Interviewer: The target is dUTP diphosphatase from Pseudomonadota: MELKAKKFTPDAILPEYKTTGSAGADLCANETVVVKPGQATLIKLGIGFDIPKNHMMLLALRSSTPRKKGLFIPNGMGIIDSDYKGEFMLLVAPLGNEEVVVEKGERIAQTILVPCKHIVNADVEITKIVEVAELEESERGEGGFGSTGK

The starting minibinder is: GPEEEERQRVLAPLLRLLAAHLGTYVRAKHEEAADAAERAMVRVVELMGLDPDVVRREAAEIRREVNS

Backbone model:
Amino acid sequence: MELKAKKFTPDAILPEYKTTGSAGADLCANETVVVKPGQATLIKLGIGFDIPKNHMMLLALRSSTPRKKGLFIPNGMGIIDSDYKGEFMLLVAPLGNEEVVVEKGERIAQTILVPCKHIVNADVEITKIVEVAELEESERGEGGFGSTGK
Amino acid sequence: GPEEEERQRVLAPLLRLLAAHLGTYVRAKHEEAADAAERAMVRVVELMGLDPDVVRREAAEIRREVNS
Repeated sequence: MELKAKKFTPDAILPEYKTTGSAGADLCANETVVVKPGQATLIKLGIGFDIPKNHMMLLALRSSTPRKKGLFIPNGMGIIDSDYKGEFMLLVAPLGNEEVVVEKGERIAQTILVPCKHIVNADVEITKIVEVAELEESERGEGGFGSTGK
Repeated sequence: GPEEEERQRVLAPLLRLLAAHLGTYVRAKHEEAADAAERAMVRVVELMGLDPDVVRREAAEIRREVNS
């Protein structure tokens, strides 16, 4: 199964699935940001996906990021449903009282494609991420479907 | 069933990842981060179709181990 991705800037880093031990695809910060104590900071990741219908994507820190950078996600993890066609963003806050700098290009997160509850999907395994220029628009409720006049 | 087995297979590595995060935050004595990681673990266990009390027991074990 291929997962279609869009770069939101020309220099955004397209994610890849690692061959072993990886829960998902690594995502990189697409800007250098200062994460200040006492507040949550959004980090743009430069990538969006055509998330298949009846699926969602979860967004978590890499296993090493809490220890190495001293960051956490205040809402636990990101949950992105299939109608979101925007840039993935990571919400973080620091563990300590000092500022944390996240550099552009730094691998800080991973994303995992998950079937929604009550979905049967035998082909969940992602073997390749491919770049597209634009993502498909979200499906409208009754638009074009179920119309006998077509 | 096969649908639940697939969700469990896909989500198990994420649950282990979040448990590792929880351990890090407990060692750092950062209650807000630990609570956020624990809530994420509950959400994942619910998506797996499992009882959230599994998370509460695991979290208690992690806190006990770190504080011993």

Every structure and binding outcome here is computed, and none is measured.

The binder's Ala33 packs against target Phe72. Does A33W weaken or strengthen predicted binding?

Designer: It weakens it greatly. Trp33 reaches target Leu95 too, but the binder shifts and its first helix loses contacts with target Leu58, Val114 and Val124. The ring probably needs too much room.

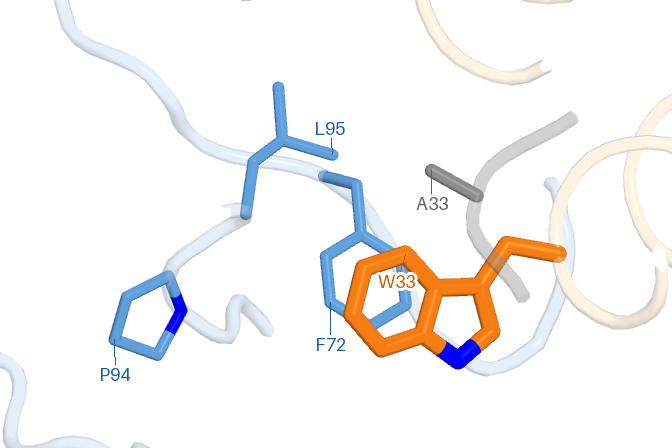
A33W beside target Phe72, Pro94 and Leu95, with the old side chain gray, the new orange and target residues blue. Here and below, any dashes link polar atoms that lie close in one sampled model; the description keeps to bonds found in a majority of the models.

Interviewer: Binder Glu32 and Arg43 touch target Phe72 and Met77, respectively. Does E32K/R43E bring stronger binding than the reference, our best design so far?

Designer: No, predicted binding weakens sharply, and no reliable pose emerges. Either charge reversal could be responsible.

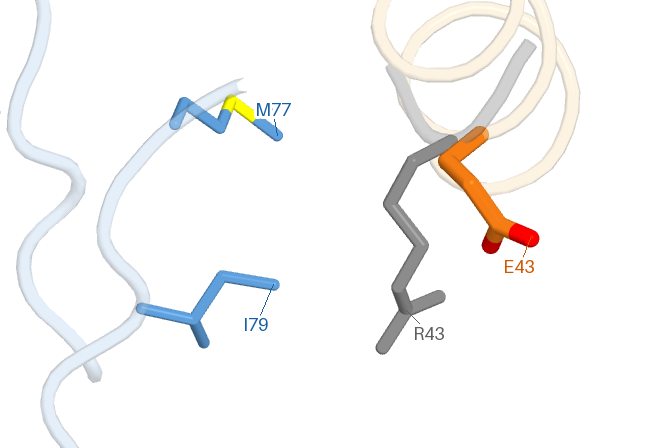
R43E overlaid on the earlier pose, near target Met77 and Ile79.

Interviewer: Binder Arg7 contacts target Pro115, while Leu18 grazes target Met77 and Val44 rests on it. I'm curious whether R7Y/L18I/V44D holds the target more firmly.

Designer: Far less firmly, in the prediction, with no dependable placement. Aspartate against a greasy methionine is one suspect, though the substitutions aren't separated.

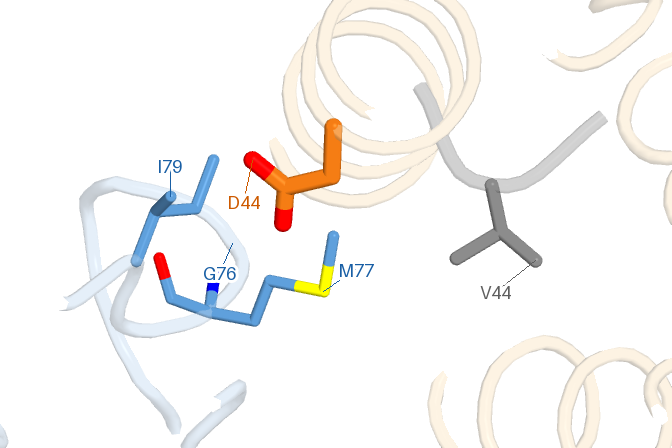
V44D overlaid on the earlier pose, near target Gly76, Met77 and Ile79.

Interviewer: Binder Glu3 lies against target His118 and Ile119. Does E3D/L18K, which also replaces the leucine skimming target Met77, weaken or strengthen binding?

Designer: It is predicted to weaken it severely, leaving the pose uncertain. Lysine may put a charge where the binder needs hydrophobic packing.

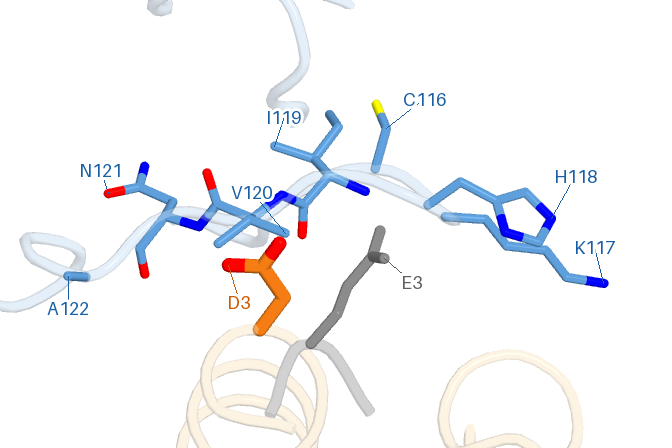
E3D overlaid on the earlier pose, near target His118, Ile119 and Val120.

Interviewer: Does E3D alone, shortening that same glutamate, bring stronger binding?

Designer: Yes, stronger binding is predicted, and this becomes the reference. Asp3 touches target Val120 instead, which doesn't obviously explain the gain. It does implicate Lys18 in the previous loss.

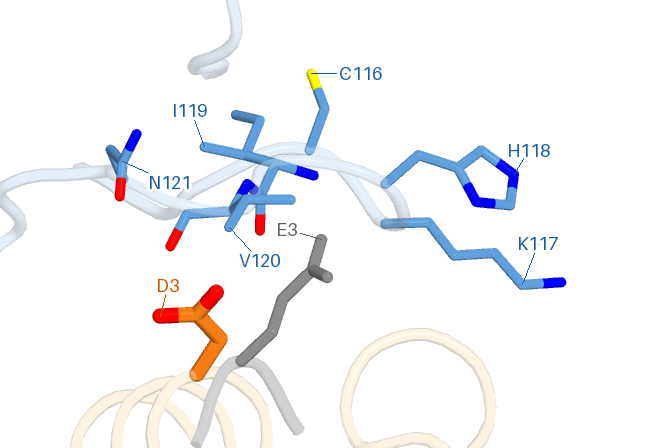
E3D beside target His118, Ile119 and Val120.

Interviewer: Binder His21 contacts target Leu61, Ser63 and Pro66 and hydrogen-bonds to Arg62's backbone. Binder Ala40 meets target Gly76 and Met77. Does H21Q/A40Q leave the target more firmly bound?

Designer: More firmly, by prediction, so both substitutions carry forward. Gln21 hydrogen-bonds to target Leu61's backbone. Gln40 does likewise with target Met77 and also reaches Ile79. Flexible amides plausibly suit exposed backbone, but neither earns individual credit.

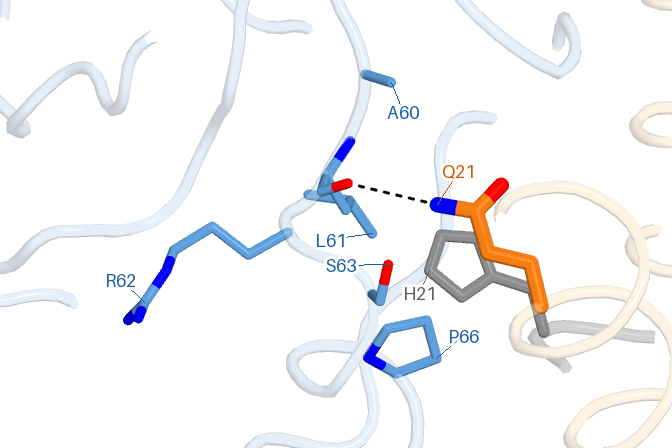
H21Q beside target Leu61, Arg62, Ser63 and Pro66.

Interviewer: Binder Glu38 has no lasting target contact. Does E38F weaken or strengthen binding?

Designer: Neither; the prediction is steady and the reference stays. Phe38 doesn't engage the target either.

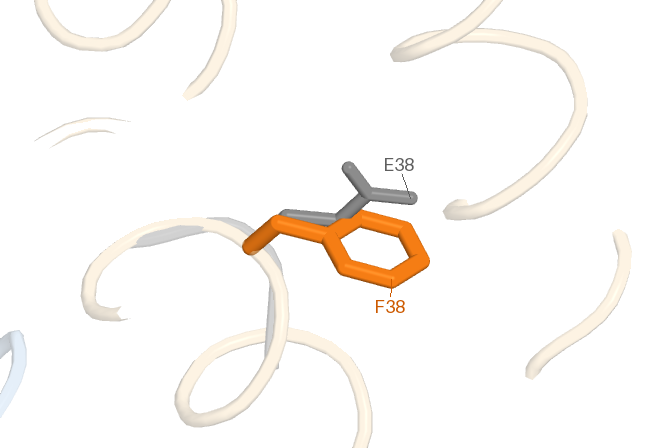
E38F, with no target residue close enough to draw.

Interviewer: Binder Val44 now sits against target Leu58 and Ile79. Does V44R bring stronger binding?

Designer: No, predicted binding falls steeply, without a trustworthy pose. Together with the Asp44 design, this suggests that the hydrophobic patch rejects either charge.

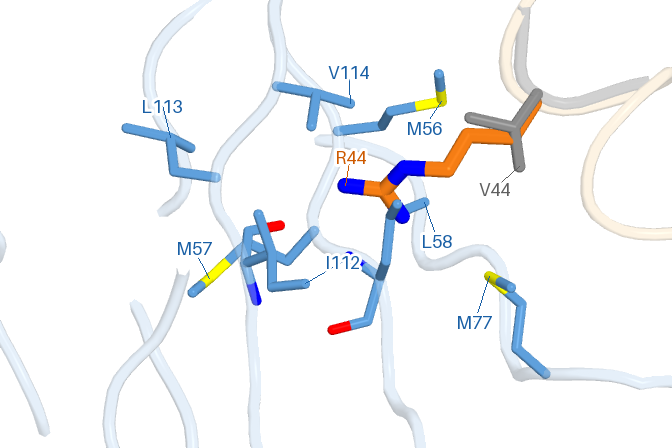
V44R overlaid on the earlier pose, near target Met56, Leu58 and Met77.

Interviewer: Binder Gly1 and Ile62 make no regular contact, while Glu32 touches target Phe72. I wonder whether G1S/E32Q/I62V tightens the hold.

Designer: No, the modelled hold is about as firm, so the reference stands. Gln32 still meets Phe72, apparently needing no charge, and Ser1 and Val62 stay clear.

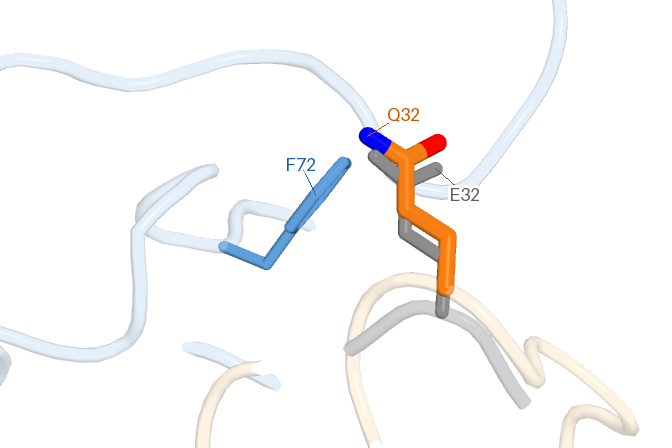
E32Q beside target Phe72.

Interviewer: Binder Tyr25 nestles among target Pro66, Phe72 and Leu95. Does Y25R weaken or strengthen binding?

Designer: It weakens predicted binding greatly. Arg25 keeps Phe72 and hydrogen-bonds to target Ile73's backbone, but loses Pro66 and Leu95, and binder Leu14 leaves target Ile112. An aromatic ring likely fills this nonpolar site better.

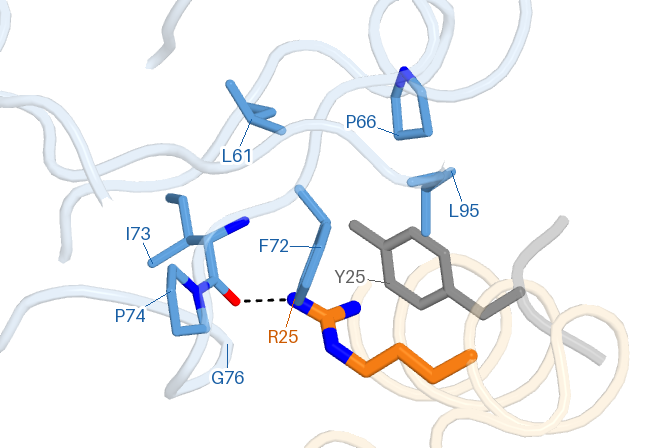
Y25R among target Pro66, Phe72, Ile73 and Leu95.

Interviewer: Back to binder Glu32, on target Phe72. Does E32R bring stronger binding?

Designer: No, predicted binding roughly matches the reference, which stays. Arg32 makes no persistent contact, so that interaction seems dispensable. Tolerance of a positive charge here also casts suspicion on R43E in the earlier pair.

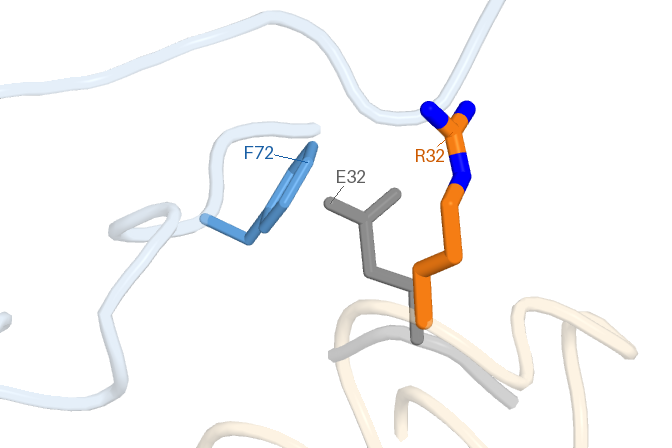
E32R near target Phe72.

Interviewer: Binder Arg7 touches target Pro115, His30 touches target Phe72 and Leu95, and Gln40 spans target Gly76, Met77 and Ile79. Does R7Q/H30Y/Q40Y hold more firmly?

Designer: Much less firmly, the prediction says, and no convincing pose appears. The tyrosines may crowd the interface, but I can't single out a cause.

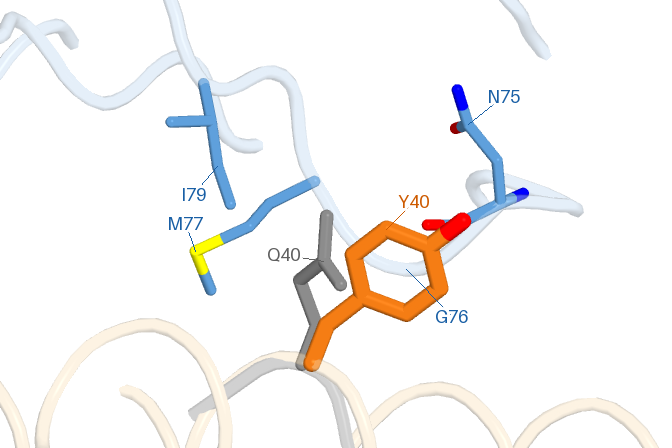
Q40Y overlaid on the earlier pose, near target Asn75, Gly76, Met77 and Ile79.

Interviewer: Binder Val10 meets target Val114, Leu17 meets target Ser63, and Arg43 brushes target Ile79. Does V10I/L17I/R43Q weaken or strengthen binding?

Designer: It weakens it in the model. Ile17 moves onto target Ala60, Gln110 and Ile112, while Gln43 still only brushes Ile79. Ile10 loses contact, and binder Leu14 leaves target Leu58 and Ile112, so the first helix may sit less well.

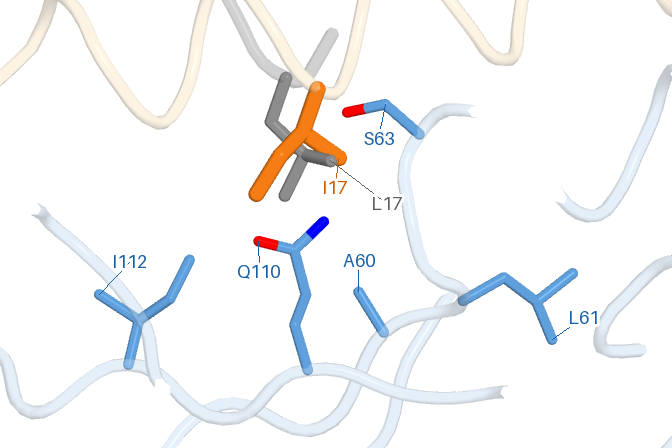
L17I among target Ala60, Ser63, Gln110 and Ile112.

Interviewer: Binder Ala36 rests on target Asn75. Does A36M bring stronger binding?

Designer: No, predicted binding weakens. Met36 adds target Gly76, but binder Glu6 and Glu32 lose target Pro115 and Phe72, respectively. The extra bulk may nudge the binder out of place.

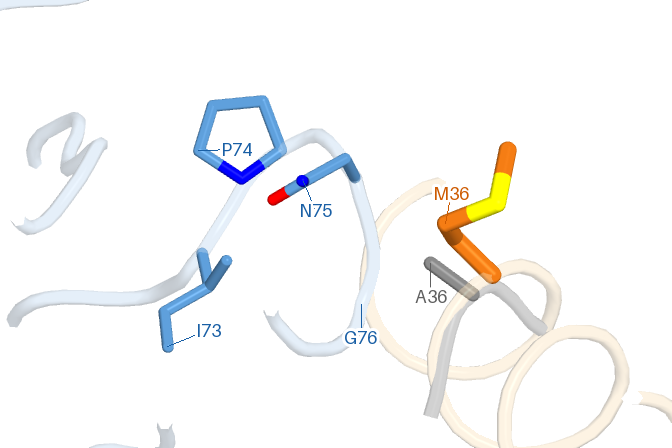
A36M beside target Asn75 and Gly76.

Interviewer: Binder Gly1 and Ala28 lack consistent contacts, and Ala37 just grazes target Gly76. I'm curious whether G1S/A28R/A37F leaves the target more firmly bound.

Designer: Yes, more firmly in the prediction, making this the reference. Arg28 lies against target Leu95, Phe37 covers target Gly76 and Met77, and binder Gln21 gains a hydrogen bond to target Arg62's backbone. Ser1 remains unengaged, so added packing from the other two probably helps, in unknown shares.

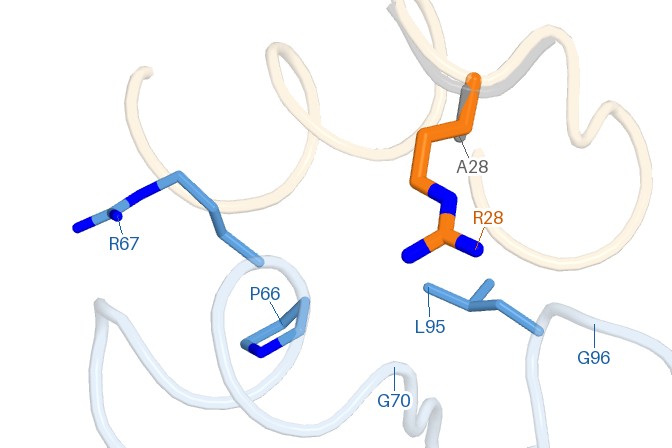
A28R near target Pro66, Arg67 and Leu95.

Interviewer: Binder Arg9 skims target Asp123 and Val124. Binder Gln40 contacts target Ile79 and Met77, bonding to the latter's backbone. Does R9K/Q40H weaken or strengthen binding?

Designer: It is expected to weaken it. Lys9 has no stable contact, and His40 bonds to target Asn75's backbone instead, losing Ile79. Binder Phe37 also loses target Gly76, so the ring may disturb its neighbors, though Lys9 could contribute.

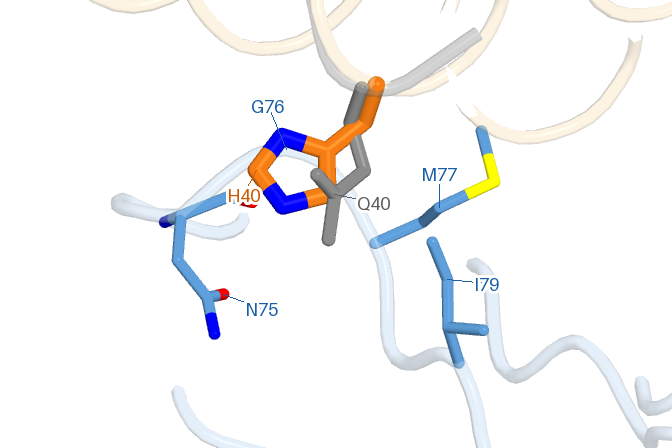
Q40H beside target Asn75, Gly76, Met77 and Ile79.

Interviewer: Binder Asp3 now only brushes target Ile119, Val120 and Ala122, and Gln40 retains its bond to target Met77. Does D3E/Q40A bring stronger binding?

Designer: No, predicted binding is about level, and the reference stays. Glu3 has no regular contact, and Ala40 packs against target Gly76 and Met77 without the hydrogen bond. Neither Asp3 nor Gln40 appears essential in this background.

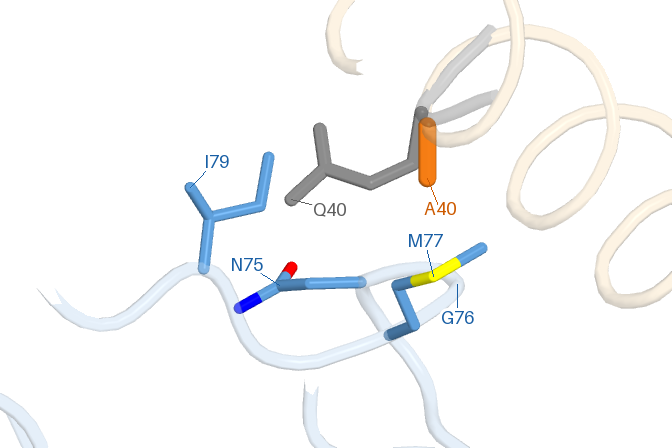
Q40A beside target Asn75, Gly76, Met77 and Ile79.

Interviewer: Which design is best overall?

Designer: The one carrying G1S/E3D/H21Q/A28R/A37F/A40Q, with a confidently modelled interface and far stronger predicted binding than the start: SPDEEERQRVLAPLLRLLAAQLGTYVRRKHEEAADAFERQMVRVVELMGLDPDVVRREAAEIRREVNS

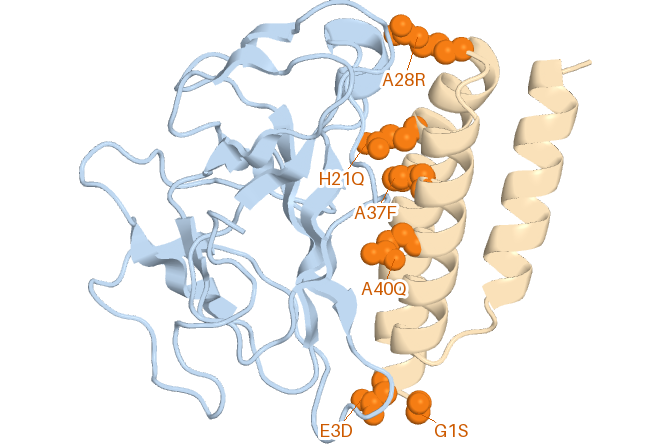
The final complex, target pale blue and binder pale orange, with side chains that differ from the start as orange spheres.

Interviewer: What does this target want from a binder?

Designer: The predictions favor nonpolar packing supported by hydrogen bonds to the target's backbone. Binder position 25 wants an aromatic ring among target Pro66, Phe72 and Leu95, flanked by His30 and Arg28. Binder Phe37 covers target Met77, and hydrophobic Val44 meets target Leu58 and Ile79. Along the first helix, Val10 and Leu14 hold target Val114 and Ile112, while Gln21's amide suits the backbone of target Leu61 and Arg62.

Binder position 40 accepts glutamine or alanine, while 32 and 38 tolerate change. The predictions argue against bulk at 33 and 36, arginine at 25 and charge at 18 or 44. Less certainly, since other substitutions came along, they disfavor rings at 40 and glutamate at 43.